# Designing a minibinder for a Bacillota phosphatase

The target is a phosphatase from Bacillota.

Target sequence: MKLILDAGGVLVYPAFGAWHIGPLMMETRAVETLATPEFVRAHDLCRHHLREDARIETEREELPFRRKYLETMNERMRWGFSDEELDMFARDVIENASRRMGLYSDLPDYLPKWQNRYGLGLLSDTSPSLKRVLEAGGIWRYFDAHVFSTDVGAMKPDPRMYAAIAEKLNAEPRDCLFVDDFAPNLFGAIGFGMRAVQMLRDEAADLWRAERWDGPVVRDFAELDRYAESLA

Starting binder sequence: SRLKKVRDLIFNNIKEVAKDQDAKIYYEGDDIIVKIKDAEPLLEMLSPVFYVRAKGRKITLTMNLGKGKKIKIIIILVD

Structure prediction before any mutation:
């Protein structure tokens, strides 16, 4: 059996509550606008500039997309940052990715043993700079295969994502257990022929989601470990 | 301080979003407390920038501002 893990809500969480705002910007006037309907609307309109659905192979290639996202957010939110400030913030988001993302505390207790017990895959909708976070946290090495949406040029639940990770693991879909917090991604895995379980480290994640998962649910790696053993 | 200013701005934004409900919104120390029937409008605004945990009728939201500075909101669901 192969165990395929999402990153967000499974391995990492947004340390500042927001995925795309770096530590330098959190020290500016922009922080005053983060918990507003205007910010939510602006983010929804601007997030496509991150191009997590496109081929982006390096942090250098990632940088102009981060810069464009921040530029358009700056315009919509009327933050008034200069081009030099926006350049600095874009570099900060990438270079300090490990400060804007935290690792859950139970990872070291399970990933080493799962590497030997199962095959481990990472399947994430993300840009290249997530690798920096997982390497710095010492967990990148436990995965036998890594697939980012920016490796594929598509995002979950596109079947190309599940096909890519299954191929890299040299696994049949029916021998894979996919773990994600987002119901559409779990349905996509089921439709591809995998088994799926929802990870709800943050139980509030279901309180504001339009789509519900009615299959198996685990809340941490201890529960996931017991569930995976029940299938093996 | 900027932390206090941000906290007060968030307090007022919560008040505006919840204005159509009979909500109680107040400070308990530095924490923002919200007693409300339907948290969905608040979660839609706050969840993109807050870390959210729920236990029973209590929803706790935390935003880290760096250097050990945090903003905490506690939503209590009422009947």
């Amino acid at each position: 059996m192969k165990l395929i893990l999402d990153a967000g809500g499974v391995l990492v969480y947004p340390a500042f509550g927001a995925w795309h705002i770096g530590p330098l910007m959190m020290e500016t006037r922009a922080v005053e606008t983060l918990a507003t309907p205007e910010f939510v609307r602006a983010h929804d309109l601007c997030r496509h500039h991150l191009r997590e659905d496109a081929r982006i192979e390096t942090e250098r290639e990632e940088l102009p997309f981060r810069r464009k996202y921040l530029e358009t957010m700056n315009e919509r939110m009327r933050w008034g940052f200069s081009d030099e400030e926006l350049d600095m913030f874009a570099r900060d988001v990438i270079e300090n990715a490990s400060r804007r993302m935290g690792l859950y505390s139970d990872l070291p207790d399970y990933l080493p043993k799962w590497q030997n017990r199962y095959g481990l895959g990472l399947l994430s909708d993300t840009s290249p700079s997530l690798k920096r976070v997982l390497e710095a946290g010492g967990i990148w090495r436990y995965f036998d295969a890594h697939v980012f949406s920016t490796d594929v040029g598509a995002m979950k639940p596109d079947p190309r994502m599940y096909a890519a990770i299954a191929e890299k693991l040299n696994a049949e879909p029916r021998d894979c257990l996919f773990v994600d917090d987002f119901a559409p991604n779990l349905f996509g895995a089921i439709g591809f022929g995998m088994r799926a379980v929802q990870m709800l480290r943050d139980e509030a994640a279901d309180l504001w989601r339009a789509e519900r998962w009615d299959g198996p649910v685990v809340r941490d790696f201890a529960e996931l470990d017991r569930y995976a053993e029940s299938l093996a | 301080s900027r932390l206090k200013k941000v906290r007060d701005l968030i307090f007022n934004n919560i008040k505006e979003v919840a204005k159509d409900q009979d909500a109680k919104i107040y400070y308990e120390g530095d924490d923002i407390i919200v007693k409300i029937k339907d948290a969905e409008p608040l979660l839609e605004m706050l969840s993109p920038v807050f870390y959210v945990r729920a236990k029973g009728r209590k929803i706790t939201l935390t935003m880290n501002l760096g250097k050990g500075k945090k903003i905490k909101i506690i939503i209590i669901l009422v009947d």

All structures and outcomes here are computed predictions, and none reflects a measured affinity.

## Candidate 1: L9D

Q: Would L9D make the binder better?

A: Probably not; it looks worse. L9, in the binder's first helix, rests against target E32. With aspartate there, no reliable binding arrangement emerges. One acid beside another may be repelled, though there is no trustworthy structure to confirm this. The starting design remains the baseline.

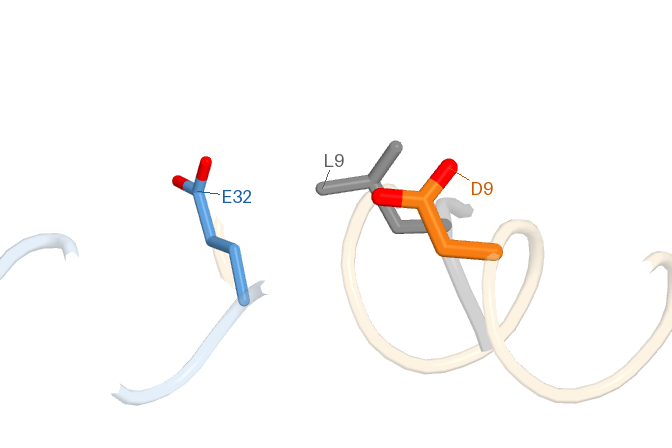
L9D beside target E32, with the old side chain in gray, the new one in orange and target residues in blue. These views use one predicted model apiece and draw its polar contacts as dashes; only those that persist from model to model count as bonds in the text.

## Candidate 2: V49L

Q: Is the V49L variant likely to gain or lose affinity?

A: It is predicted to lose affinity. V49, in the binder's second helix, sits against target L34, A35 and F39. Leucine is also hydrophobic but reaches farther, and the complex can no longer be modelled with confidence. The site may lack room for it, and the change is dropped.

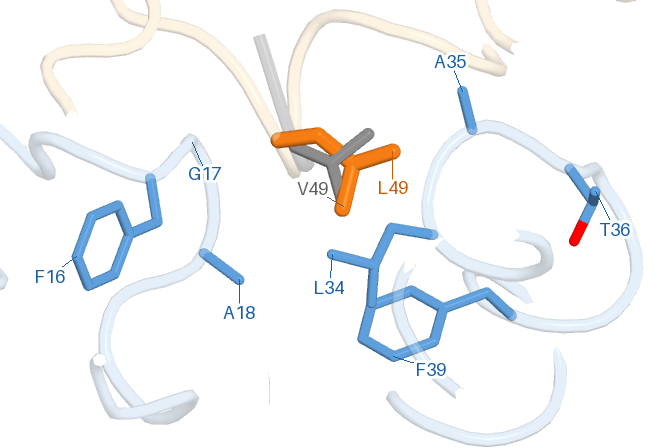
V49L near target L34, A35 and F39.

## Candidate 3: P48L

Q: Does P48L leave binding better or worse than the baseline?

A: Far better, by prediction. In the binder's second helix, P48 touches only target V40. Leucine keeps that contact and extends to target F39 and H43, while binder V49 picks up target A18. The longer nonpolar side chain probably covers a surface that proline leaves exposed. This becomes the baseline.

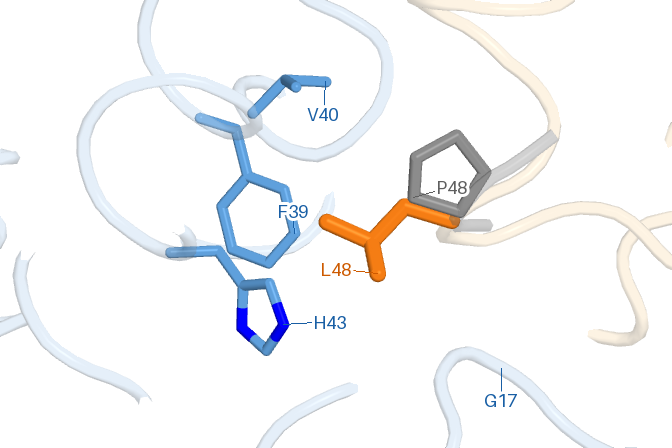
P48L with target F39, V40 and H43.

## Candidate 4: V49A

Q: Should I prioritize V49A when choosing which binders to make?

A: Yes; predicted binding rises. Binder V49 contacts target A18, L34, A35 and F39, whereas alanine keeps only L34. Elsewhere, binder A54 gains a backbone hydrogen bond to target D202. Given the leucine result, a smaller residue here may let the two proteins settle together more comfortably. V49A joins P48L in the baseline.

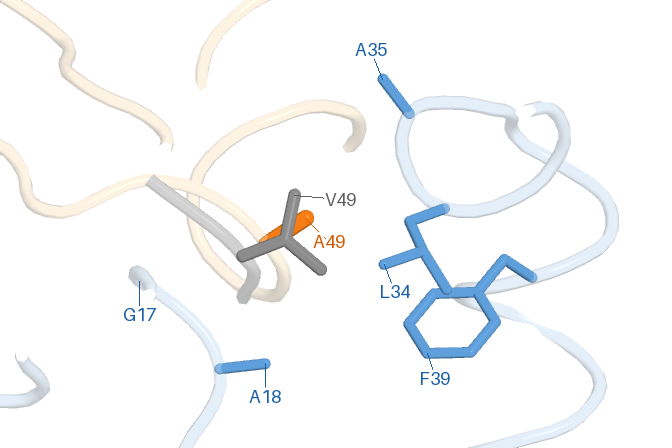
V49A among target A18, L34, A35 and F39.

## Candidate 5: K5Y/K55R

Q: Does the K5Y/K55R variant bind less or more avidly than the baseline?

A: More avidly, in the prediction. In the binder's first helix, tyrosine gives up the salt bridge from K5 to target E32 but still lies against that residue. Position 55, in strand 3, only grazes target E203 as either lysine or arginine.

Binder M63 gains contact with target V31, binder R2 trades packing against target T28 for a hydrogen bond to its backbone, and binder V6 leaves target E32. Neither change can be credited alone, and both enter the baseline.

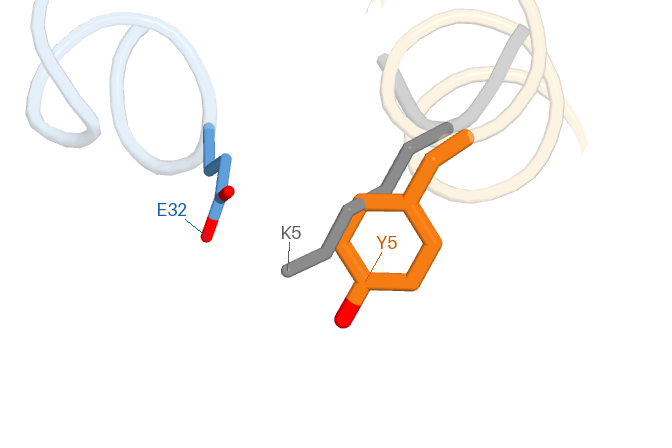
K5Y beside target E32.

## Candidate 6: L46N/K67I

Q: Should L46N/K67I be considered a downgrade from the baseline?

A: Yes, a large predicted downgrade. L46, in the binder's second helix, leans on target A35, which asparagine hardly reaches. Binder loop residue K67 brushes target E27, while isoleucine finds no consistent partner. Binder M45 also loses target A35, although binder A49 and F50 gain it, and binder M63 loses target M26 and V31. A polar group may suit the A35 patch poorly, but the two changes cannot be separated. Neither is kept.

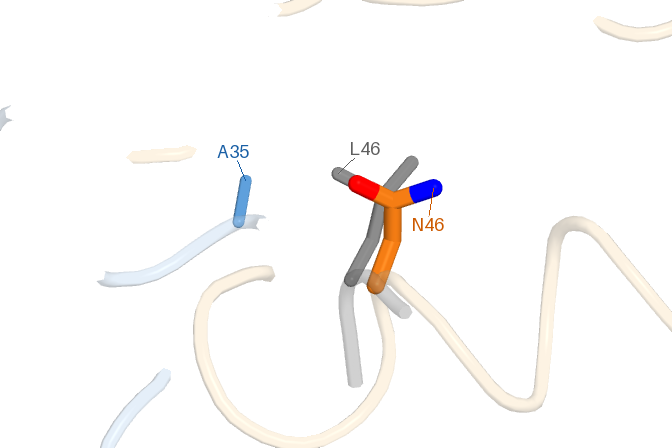
L46N beside target A35.

## Candidate 7: A49D

Q: Would A49D improve the binder?

A: Probably not; it looks far worse. Like alanine, aspartate at binder position 49 touches target L34, and it adds target F39 and a hydrogen bond to the backbone of A35. However, binder L46 loses target A35, and binder N64 loses its backbone hydrogen bond with target F16. Confining a charge among nonpolar residues likely costs more than the new bond repays. Alanine stays.

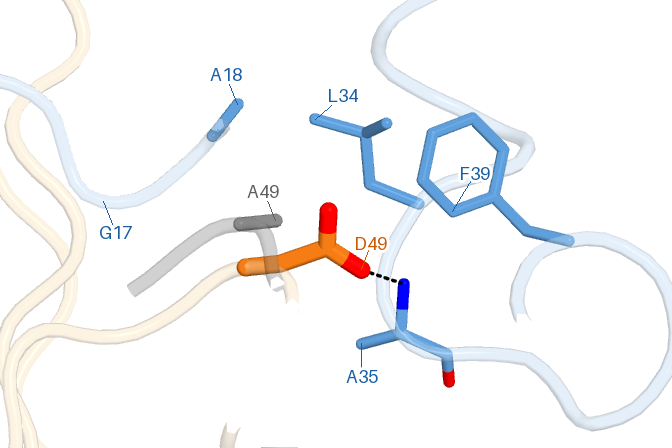
A49D among target L34, A35 and F39.

## Candidate 8: L43F

Q: Is L43F likely to raise or lower affinity?

A: It is expected to lower affinity sharply. L43, in the binder's second helix, fits against target L207 and W208. Phenylalanine retains only W208. Binder S47 loses its contact with that tryptophan, while binder E40 gains one. The flat, rigid ring seems a poorer match than branched leucine, so the baseline stands.

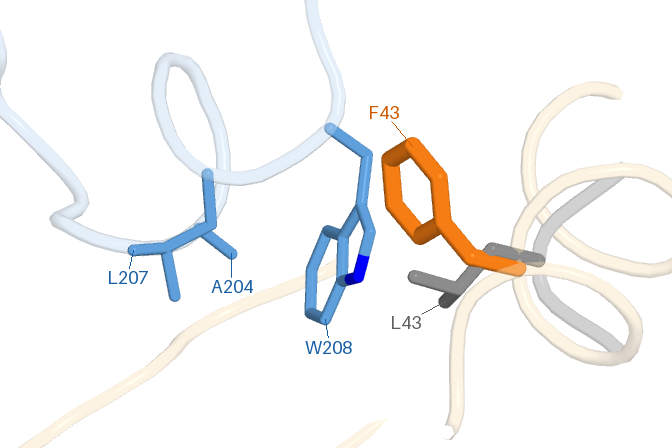
L43F near target L207 and W208.

## Candidate 9: L48F/R53Y

Q: Does L48F/R53Y bind better or worse than the baseline?

A: Much worse, as modelled. Phenylalanine at binder position 48 keeps leucine's partners, target F39, V40 and H43, and adds a backbone hydrogen bond with target A18. In the binder's strand 3, R53 lies against target D202, whereas tyrosine only skims target R201 and D202. Binder L46 and Y51 lose target A35 and P14, respectively. Extra bulk at 48, the loss of a positive charge near an acid, or both could be responsible. Both changes are discarded.

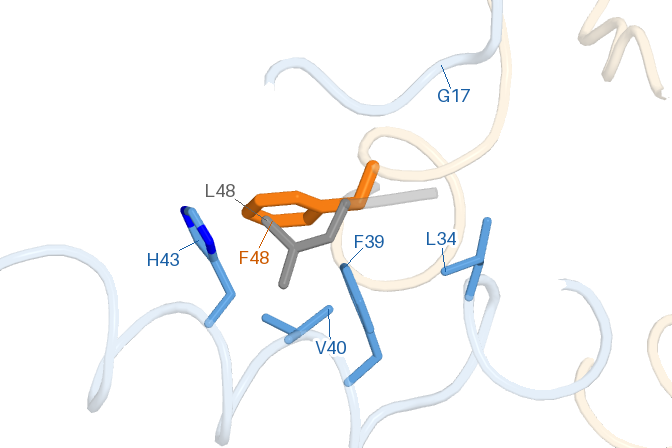
L48F with target F39, V40 and H43.

## Candidate 10: A49V

Q: Does A49V deserve priority among the binders to make?

A: No; predicted binding falls. Restoring valine at binder position 49 adds target A35 and F39 to alanine's contact with L34. Binder N64 exchanges its backbone hydrogen bond with target F16 for a bond to the backbone of A15. The reversal agrees with candidate 4: this site seems to prefer a small residue, even one that touches less. The baseline keeps alanine.

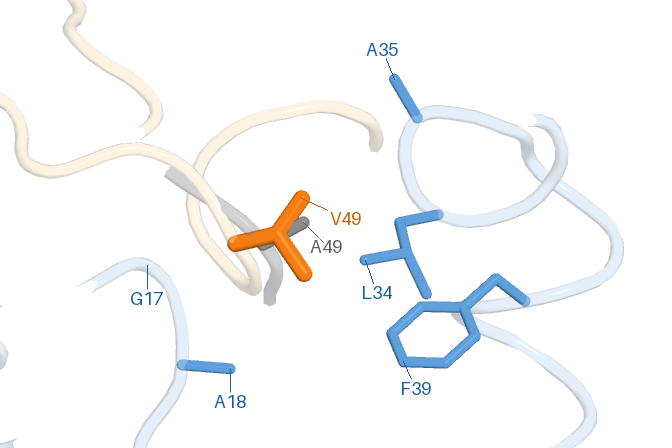
A49V among target L34, A35 and F39.

## Candidate 11: S47R/Y51M

Q: Would S47R/Y51M bind less or more avidly than the baseline?

A: Less avidly, the prediction suggests. S47, in the binder's second helix, touches target W208. Arginine instead forms a salt bridge with target D44, but comes close to the similarly charged target R209. In the binder's strand 3, Y51 covers target Y13 and P14, while methionine holds only Y13. Charge repulsion and reduced packing are both plausible causes, and neither change is adopted.

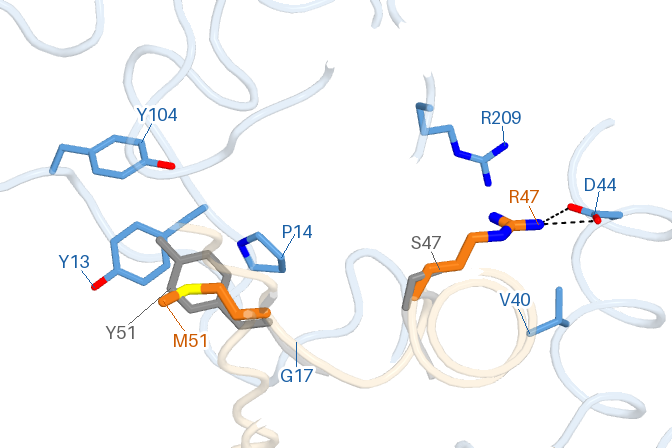
S47R and Y51M with target Y13, P14, D44 and R209.

## Candidate 12: V52I

Q: Should V52I count as a downgrade?

A: Yes, it is a predicted downgrade. V52, in the binder's strand 3, nestles against target A204 and W208. Isoleucine loses W208 and makes only glancing contact with target D202 and A204. Binder R53 gains a salt bridge with target D202, but apparently this does not compensate. Even one extra carbon seems to disturb the fit, so valine remains.

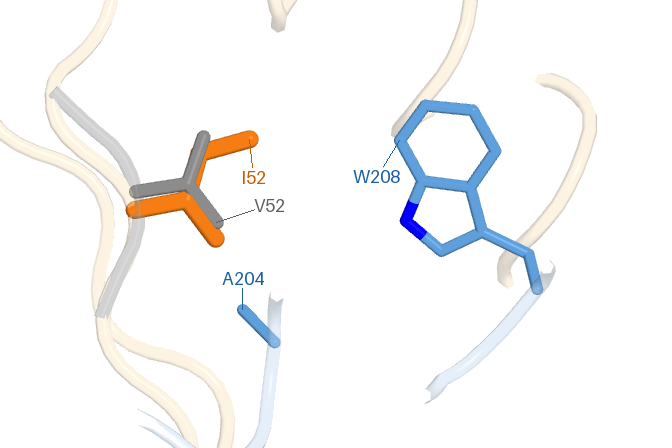
V52I near target A204 and W208.

## Candidate 13: A54F

Q: Would A54F make for a better binder?

A: Probably not; it looks worse. A54, in the binder's strand 3, makes backbone hydrogen bonds to target D202 and E203 and sits against E203 and A204. Phenylalanine touches target A204, L207 and W208 but forfeits those bonds. Binder G56 also loses its bond to target E203, and binder V52 loses target A204. The ring probably pushes the strand out of position. The baseline is unchanged.

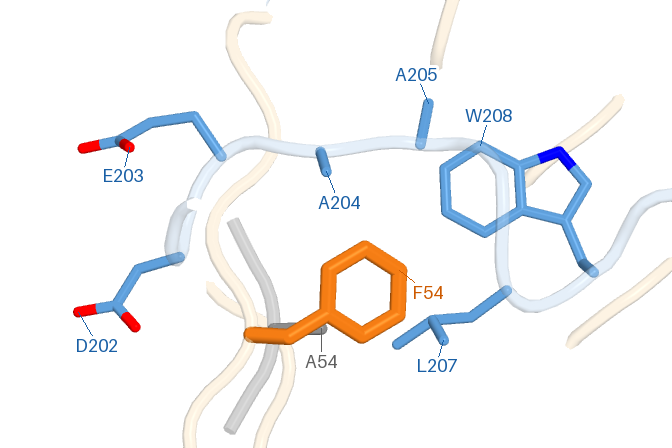
A54F with target D202, E203, A204, L207 and W208.

## Candidate 14: L43S

Q: Is the L43S variant likely to gain or lose affinity?

A: It is predicted to lose a great deal. Serine at binder position 43 still touches target W208 but loses leucine's contact with L207. Binder S47 and V52 come away from target W208 and A204, respectively. Phenylalanine also loses L207, which suggests that leucine's particular size and shape matter here. Leucine is retained.

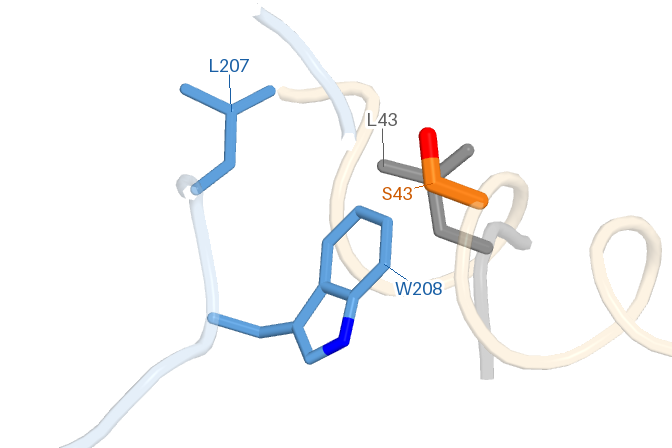
L43S near target L207 and W208.

## Candidate 15: A54V

Q: Does A54V leave binding better or worse than the baseline?

A: Far worse, by prediction. Valine at binder position 54 still has a backbone hydrogen bond with target D202 and touches E203, and it gains target W208. It loses alanine's contact with target A204 and the backbone bond with E203. Branching so near the backbone may obstruct a close approach, although the contacts do not explain why valine fares worse than phenylalanine. The change is not kept.

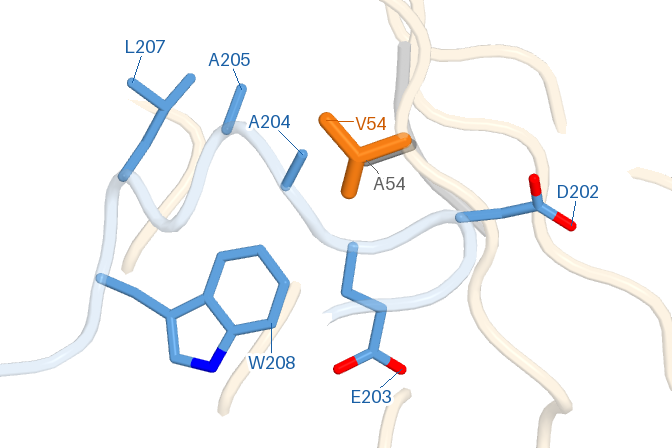
A54V with target D202, E203, A204 and W208.

## The final design

The best design is candidate 5, which carries K5Y/P48L/V49A/K55R. It is predicted to bind far better than the starting design, and its interface is modelled with confidence.

Final binder sequence: SRLKYVRDLIFNNIKEVAKDQDAKIYYEGDDIIVKIKDAEPLLEMLSLAFYVRARGRKITLTMNLGKGKKIKIIIILVD

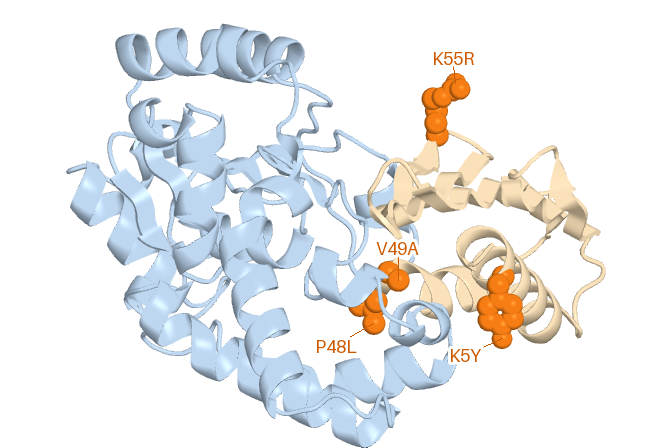
The final complex, with the target in pale blue, the binder in pale orange and side chains that differ from the start as orange spheres.

## What this target wants from a binder

The predictions favor closely fitted nonpolar side chains in the binder's second helix. Leucine at 48 spans target F39, V40 and H43, and alanine at 49 beside target L34 outperforms valine. Leucine at 43 bridges target L207 and W208 where neither serine nor phenylalanine does. Binder M45 and L46 cover target A35, though neither is tested alone.

In the binder's strand 3, they favor valine at 52 against target A204 and W208, and alanine at 54, which seems to let the backbone bond with target D202 and E203. Binder Y51 and R53 also sit in the interface, but are changed only in pairs. In the first helix, binder L9 and Y5 lie against target E32, and the salt bridge from position 5 appears dispensable.

The predictions argue against aspartate at binder positions 9 and 49, extra bulk at 49, 52 and 54, and moving away from leucine at 43. For this target, an added contact or salt bridge appears to matter less than preserving the fit around it.